Reshaping an Antibody Against a Helix-Turn-Helix Regulator

A glutamate in a loop near the target's N-terminus meets both chains of the starting antibody, pairing with an arginine from one and hydrogen bonding to a tyrosine from the other. It lies beside a stretch of helices and turns rich in leucine and isoleucine. The target is a helix-turn-helix transcriptional regulator from Aliiroseovarius, possibly a single domain of it, and the binder is an antibody Fv.

Target sequence: MSYTSKTDTPEEFLTIPQAAGLLGIPTTTLRRAVKCGIVPSYRPLGQRVRVRLSEIIAVIEAQKVGGQRDG

Starting design: VH: EVQLQQSGAELVKPGASVKLSCTSSGFTSIVNKVQWVKQRPEEGLEWIGRIMVYLGFIKYDPKFQGKATITVDTSSNTAYLQLNSLTSEDTALYYCTRLLRTPSSLRDYWGQGTLVTVSA VL: DIQMTQSPASLSASVGETVTITCRASGNIDAQLSWFQQKQGKSPQLLVYSGFNFQDGVPSRFSGSGSGTQYSLKINSLQPEDFGTYYCQHFNSDQATFGGGTKLEIK

This is the structural model for those sequences.
Amino acid sequence: MSYTSKTDTPEEFLTIPQAAGLLGIPTTTLRRAVKCGIVPSYRPLGQRVRVRLSEIIAVIEAQKVGGQRDG
Amino acid sequence: EVQLQQSGAELVKPGASVKLSCTSSGFTSIVNKVQWVKQRPEEGLEWIGRIMVYLGFIKYDPKFQGKATITVDTSSNTAYLQLNSLTSEDTALYYCTRLLRTPSSLRDYWGQGTLVTVSA
Amino acid sequence: DIQMTQSPASLSASVGETVTITCRASGNIDAQLSWFQQKQGKSPQLLVYSGFNFQDGVPSRFSGSGSGTQYSLKINSLQPEDFGTYYCQHFNSDQATFGGGTKLEIK
Repeated sequence: MSYTSKTDTPEEFLTIPQAAGLLGIPTTTLRRAVKCGIVPSYRPLGQRVRVRLSEIIAVIEAQKVGGQRDG
Repeated sequence: EVQLQQSGAELVKPGASVKLSCTSSGFTSIVNKVQWVKQRPEEGLEWIGRIMVYLGFIKYDPKFQGKATITVDTSSNTAYLQLNSLTSEDTALYYCTRLLRTPSSLRDYWGQGTLVTVSA
Repeated sequence: DIQMTQSPASLSASVGETVTITCRASGNIDAQLSWFQQKQGKSPQLLVYSGFNFQDGVPSRFSGSGSGTQYSLKINSLQPEDFGTYYCQHFNSDQATFGGGTKLEIK
């Protein structure tokens, strides 16, 4: 399969391991967050679960505000 | 204007330690991972490790376990790389790098690099 | 741990030629791979992240391909600004490994 550079594309879907790698968090932590419904997830065409990096960052940023209360 | 500013060049003796810094400015919505990368003169890139700032997850390449220590000071937006027991193999340019997720793209930012020279 | 083998180590080419740089992983990396470009005397710069996601502003003459253990970056119609050193990198939440690099020099 071959891919080329494109502009103005919708944000990509990533696998949970791909997203966890970019974020620097354990894959199991992200899997749990997806399973619990904290992170939005998608199963396009019945394939493996996919996530969007921007949505995960938004969850983390929201917890940063709330995390000050816990820590 | 997003910027990573690294500390100045270091000239050190074998056996010493050095602590390098990387200060972030202009970041608004960032992936909270800071990575460190080594490049010896005229050689390739080596990943040293990273820290996920708010959650404290740290990983090192096995080659740097015990050699490198990555820390962060969130109040000053500064990450640090400490290198211990320096040898000539540690003479290199050291980069810090971070990611920024914008609505339309993911961008990487790199510091200018800090040259560490280990000389007897 | 995953090892990355990048080839060729160096390559001389003329403006207008097409080149292909290849990375081979010691195990299946499921497109967990990025490409970086480093110009002489400059910091590296991400071209492609986590598989085949090209950065905005990368010309369409750059293309990526591969699956499993082998991935390639192809540059059609080389331009003067494309010369430099290219690195692939595999990474996941536990590790990151750069390939050895490919120095692309003007002939």

All structures and binding changes here are computed predictions, not experimental observations. HC and LC mark heavy and light chain residues, numbered sequentially along each chain; unprefixed residues belong to the target. Each step is built on and compared with the template, the best design so far.

Step 1. HC M52Q replaces a CDR-H2 methionine that rests against I25 and I60. The replacement is predicted to boost binding greatly and becomes the template. Glutamine gives up I60 but contacts G24 and I25 and hydrogen bonds to the backbone of L23. Its amide probably satisfies a main-chain group that methionine could not.

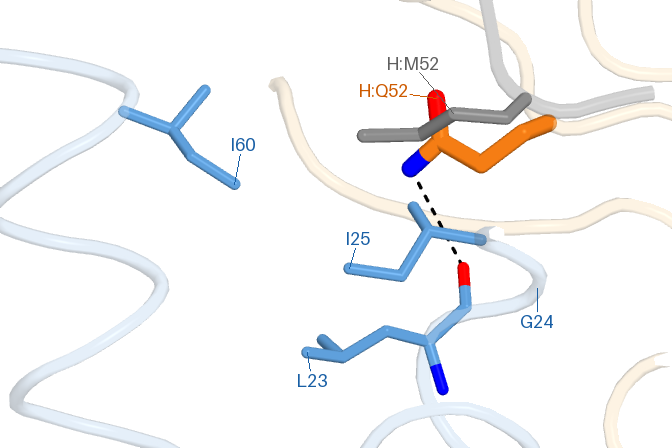
HC M52Q near L23, G24, I25 and I60, with the old side chain gray, the new one orange and target residues blue. In every panel, a dashed line is a polar contact in that particular model; the text counts only contacts that most of the models share.

Step 2. HC F27S + LC S93Q changes a CDR-H1 phenylalanine that grazes D70 and G71, and a CDR-L3 serine that touches A20 and P26 and hydrogen bonds to T27. Computed binding goes down, so the template stays. HC S27 makes no stable contact, while LC Q93 loses A20 and the bond to the T27 backbone. Either loss could be responsible.

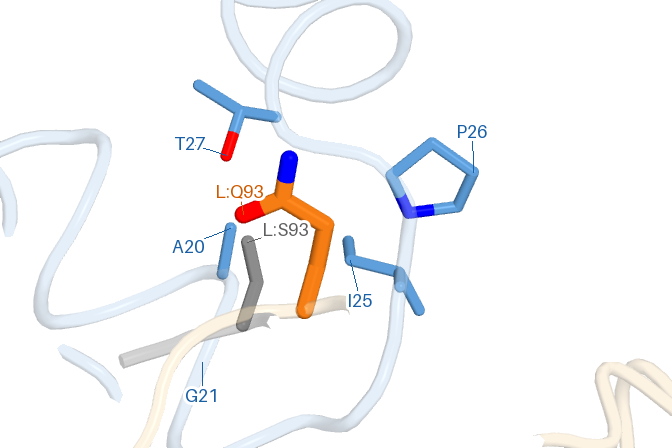
LC S93Q with A20, P26 and T27.

Step 3. LC N53S shortens a CDR-L2 asparagine lying against E12. This is predicted to be tolerated, without gain, and is not kept. Serine still reaches E12, suggesting that either small polar residue can serve here.

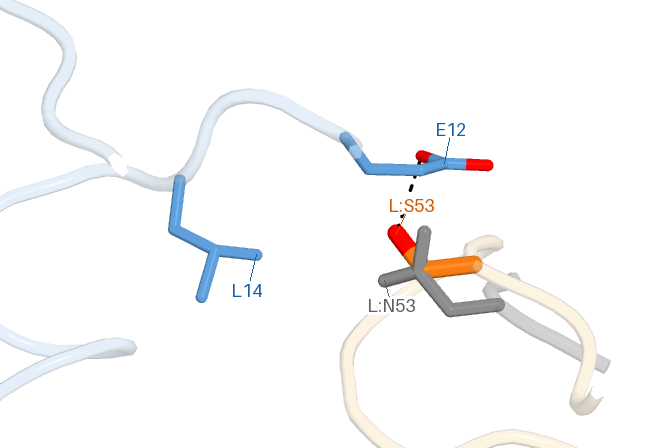
LC N53S beside E12 and L14.

Step 4. HC R50N + LC S50D alters a CDR-H2 arginine that hydrogen bonds to the G24 backbone and a CDR-L2 serine that contacts Q18 and bonds to it through the main chain. The pair is predicted to be severely damaging and is discarded. HC N50 loses the target, LC D50 only brushes L22, and the pose moves, breaking the salt bridge between LC D30 and R48. A carboxylate may be ill suited beside leucine, but the two effects cannot be separated.

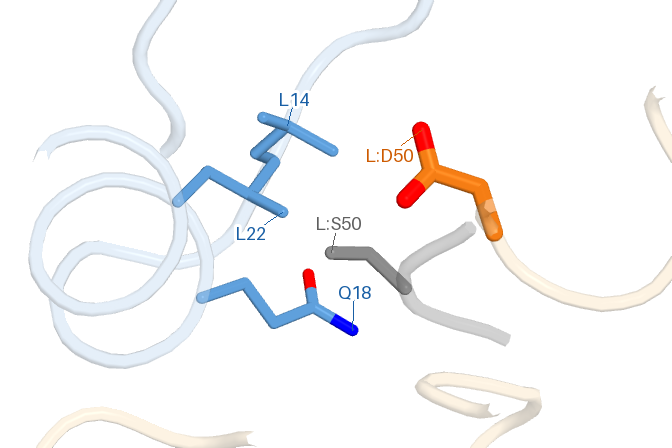
LC S50D with L14, Q18 and L22.

Step 5. HC R107Y + LC F91L replaces a CDR-H3 arginine with no lasting target contact and a CDR-L3 phenylalanine that covers G21 and L22. Computed binding goes up, and both enter the template. LC L91 covers the same residues, and HC Y107 remains out of contact. The contacts do not explain the gain or assign it to either replacement.

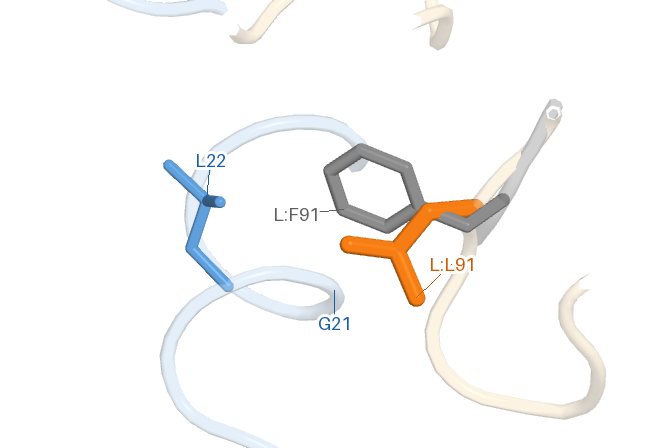
LC F91L against G21 and L22.

Step 6. LC Q32I changes a CDR-L1 glutamine that lightly touches P17 and Q18. The variant is predicted to bind more weakly and is set aside. Isoleucine settles against P17, while HC R101 loses I57. Glutamine bonds to the P17 backbone in several other models, so losing that option may outweigh the added nonpolar contact.

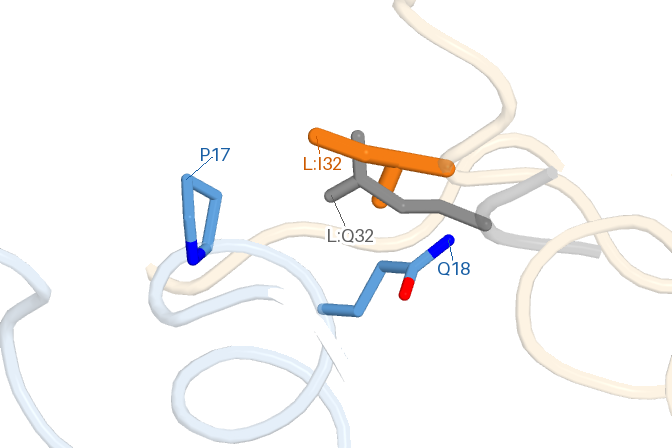
LC Q32I next to P17 and Q18.

Step 7. HC R101L replaces the CDR-H3 arginine that forms salt bridges with E11 and E12 and lies along L53, S54 and I57. It is predicted to diminish binding, and the arginine stays. Leucine contacts L23 and I57 in a shifted pose. It offers the glutamates no countercharge, which is the likely cost.

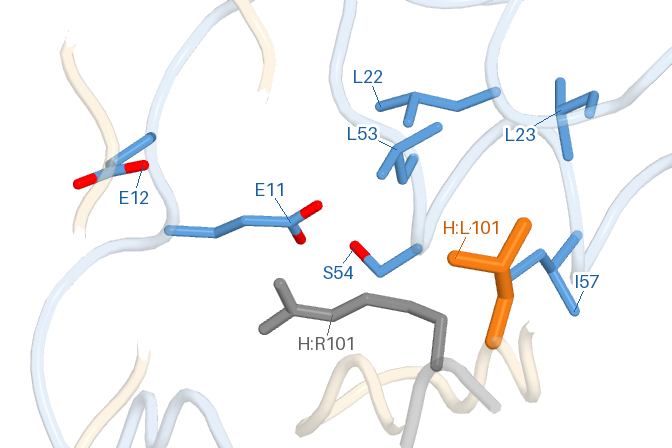
HC R101L with E11, E12, L23, L53 and I57.

Step 8. LC I29S changes a CDR-L1 isoleucine that has no regular contact with the target. Computed binding goes down, leaving the template unchanged. Serine makes no contact either, yet the bond from HC Q52 to L23 disappears. The isoleucine may support its loop from within, though the contacts do not establish this.

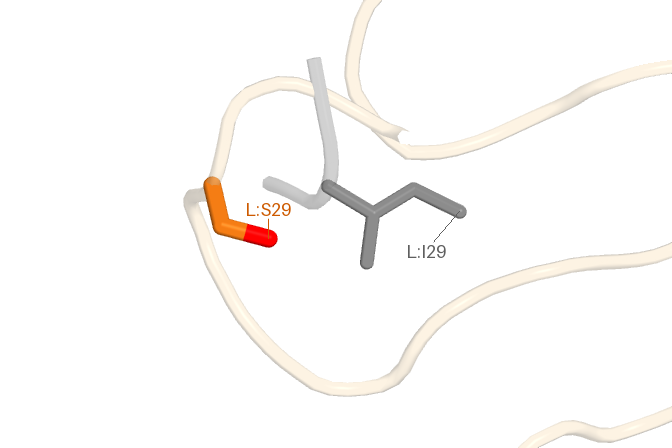
LC I29S, with the old binder laid onto the new pose and no target residue close enough to draw.

Step 9. LC S50M enlarges the serine beside Q18. The result is predicted to bind far more weakly and is dropped. Methionine reaches Q18 and L22, but the main-chain bonds to Q18 rearrange, and the salt bridges from HC R101 to E12 and LC D30 to R48 are lost. Together with step 4, this suggests a site with little room for more than serine.

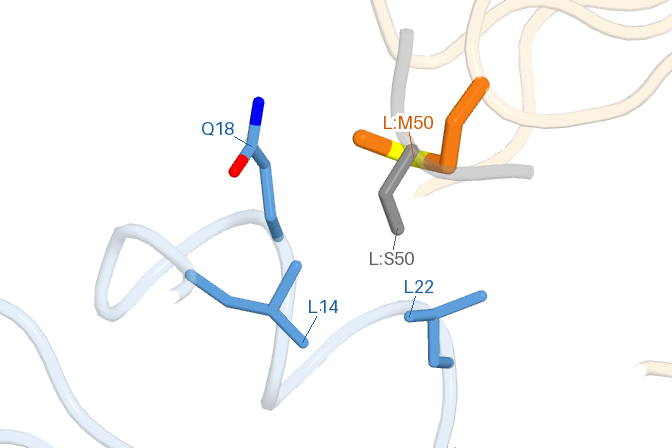
LC S50M with L14, Q18 and L22.

Step 10. LC F52L replaces a CDR-L2 phenylalanine that touches Y3 in the starting design but has no consistent contact in the current template. Computed binding is essentially unchanged, and the template stays. Leucine also remains clear of the target, so the ring appears dispensable in this setting.

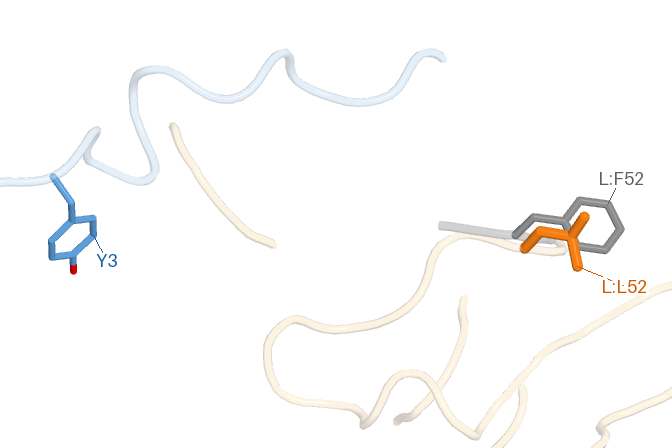
LC F52L near Y3.

Step 11. HC R101L + LC Q32I combines the replacements of the arginine at E11 and E12 and the glutamine near P17. The combination is predicted to be strongly damaging and is rejected. HC L101 keeps only I57, LC I32 touches P17, and LC D30 separates from R48. The individual penalties appear to accumulate.

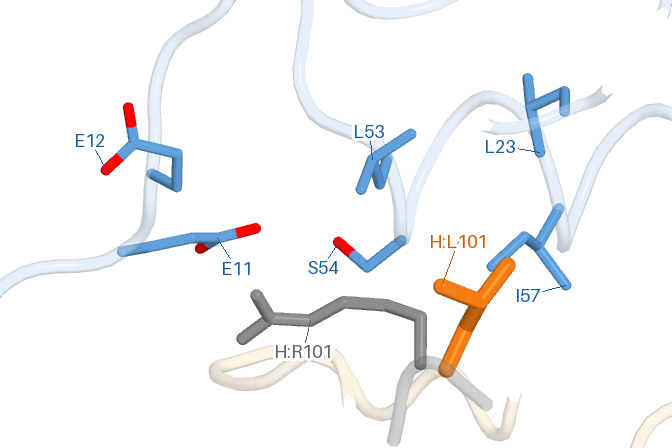
HC R101L with E11, E12, L53 and I57.

Step 12. HC K33T + HC L99S changes a CDR-H1 lysine that hydrogen bonds to the backbone of G21 and L22, and a CDR-H3 leucine that skims L22. Computed binding drops sharply, and neither is kept. HC T33 touches L23 instead, HC S99 loses contact, and the backbone bonds made by HC R50 and HC Q52 also vanish. Lysine plausibly caps the carbonyls at this helix end, although its contribution is not isolated.

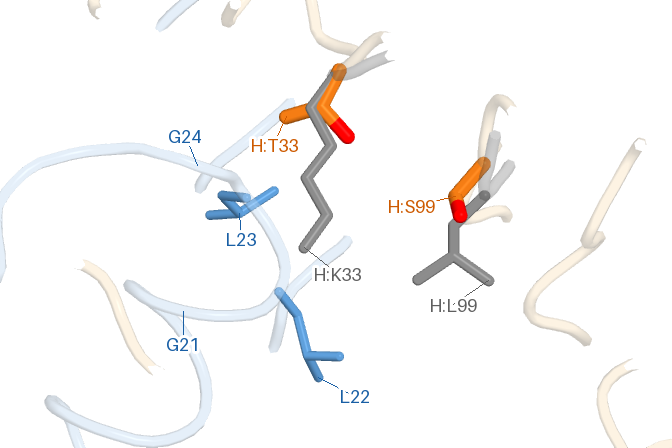
HC K33T + HC L99S with G21, L22, L23 and G24.

Step 13. HC L55G removes a CDR-H2 side chain at the edge of I25 and I60. This is predicted to diminish binding greatly, and the template stands. The variant has no reliably predicted pose, so any explanation is tentative: glycine may loosen the loop while uncovering a nonpolar patch.

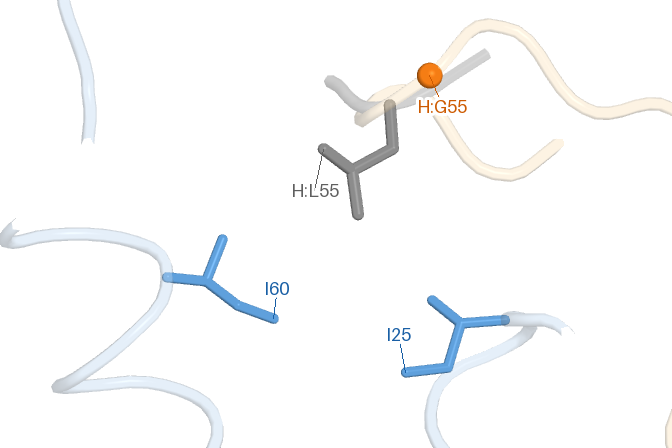
HC L55G near I25 and I60, with the variant laid onto the earlier design's pose.

Step 14. LC Y49V replaces the framework tyrosine that lies against E12 and hydrogen bonds to it. Predicted binding is much weaker, so tyrosine is retained. The pose changes, with valine touching L22 and HC R50 losing its bond to G24. Valine has neither the reach nor the hydroxyl to engage E12, which probably explains the loss.

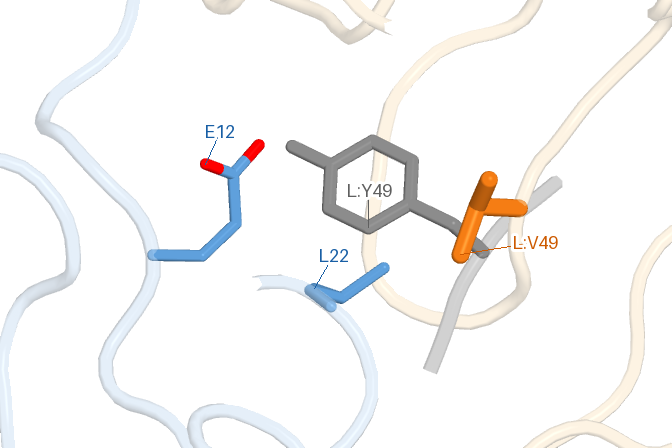
LC Y49V with E12 and L22.

Step 15. LC F52L + LC N53S joins the replacements of the noncontacting phenylalanine and the asparagine at E12. Although each is tolerated alone, together they are predicted to be highly damaging and are discarded. LC L52 meets L14, and LC S53 hydrogen bonds to E12 while LC Y49 loses its own bond there. The adjacent changes may rearrange the loop at the tyrosine's expense.

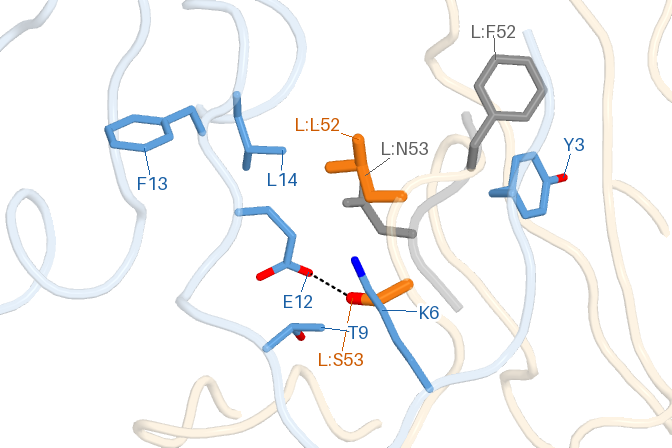
LC F52L + LC N53S with Y3, E12 and L14.

Step 16. HC N32Y + HC L55F changes a CDR-H1 asparagine without stable target contact and the leucine bordering I25 and I60. The pair is predicted to be advantageous and becomes the template. HC F55 rests against both isoleucines, and the HC I30 backbone gains a bond to E61. Fuller coverage of the nonpolar patch would fit step 13, but HC Y32, though out of contact, may also contribute.

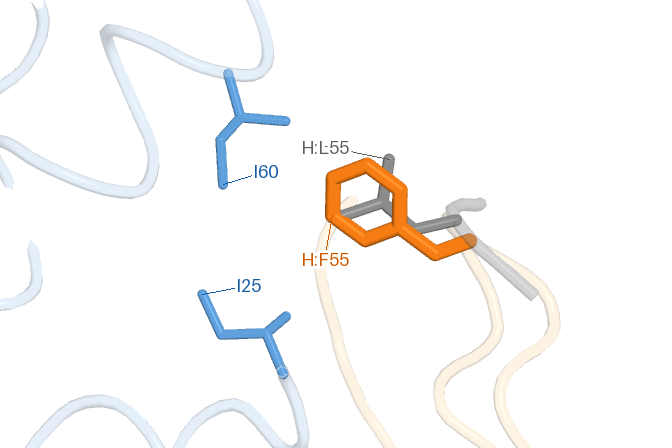
HC L55F against I25 and I60.

Step 17. LC L91I substitutes an isomer for the leucine over G21 and L22. Computed binding hardly moves, and leucine stays. Isoleucine only brushes G21, suggesting that close contact with L22 is not essential from this position.

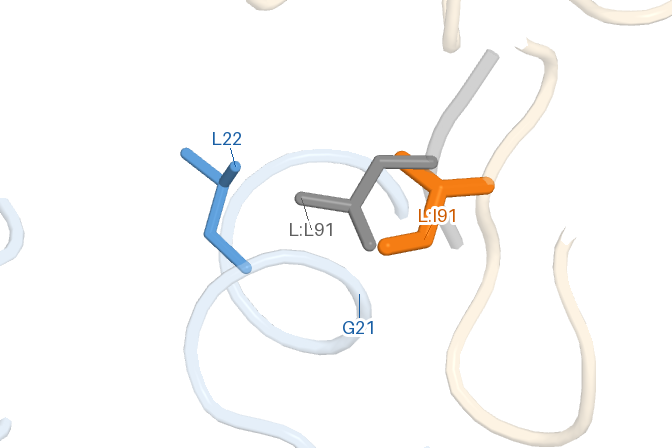
LC L91I with G21 and L22.

Step 18. HC R50Q + HC R101K replaces the arginine that now simply rests against G24 and the arginine paired with E11 and E12. The pair is predicted to be tolerated but brings no advantage and is not adopted. HC Q50 grazes G24, while HC K101 preserves the salt bridges and the contacts with L53, S54 and I57. Compared with step 7, this points to a long, positive side chain as the requirement at HC 101.

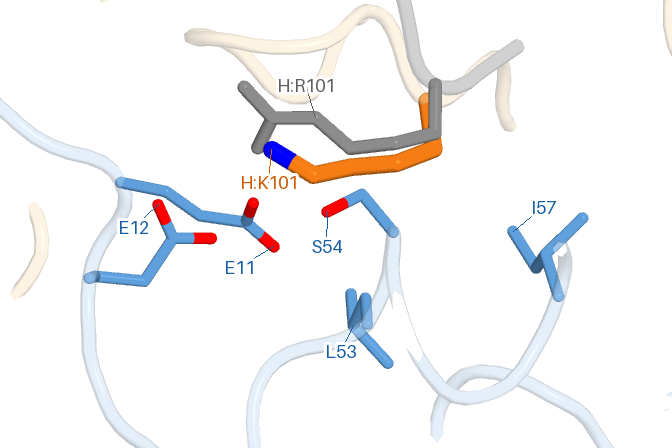
HC R101K with E11, E12, L53, S54 and I57.

The best design is the template from step 16, carrying HC N32Y + HC M52Q + HC L55F + HC R107Y + LC F91L. It is predicted to bind far more tightly than the starting design, and its interface is modelled with confidence.

Final design: VH: EVQLQQSGAELVKPGASVKLSCTSSGFTSIVYKVQWVKQRPEEGLEWIGRIQVYFGFIKYDPKFQGKATITVDTSSNTAYLQLNSLTSEDTALYYCTRLLRTPSSLYDYWGQGTLVTVSA VL: DIQMTQSPASLSASVGETVTITCRASGNIDAQLSWFQQKQGKSPQLLVYSGFNFQDGVPSRFSGSGSGTQYSLKINSLQPEDFGTYYCQHLNSDQATFGGGTKLEIK

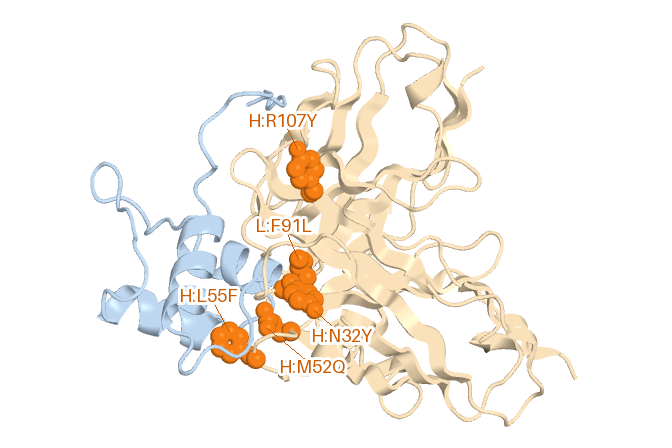
The final complex, with the target pale blue, the binder pale orange and side chains that differ from the start as orange spheres.

Against this target, the predictions favor polar partners for the exposed backbone from G21 to L23: glutamine at HC 52, the clearest single gain, and probably lysine at HC 33. At E11 and E12 they favor arginine or lysine at HC 101, supported by tyrosine at LC 49. The I25 and I60 patch appears to suit a large hydrophobic residue at HC 55. Near P17 and Q18, the preferred residues are glutamine at LC 32 and a small serine at LC 50, with LC D30 paired to R48.

The predictions argue against exchanging the polar residues at HC 101, LC 32 and LC 49 for aliphatic ones, enlarging LC 50, or cutting back HC 55 or the noncontacting LC I29. They also caution against changing LC 52 and LC 53 together, even though each replacement alone appears harmless.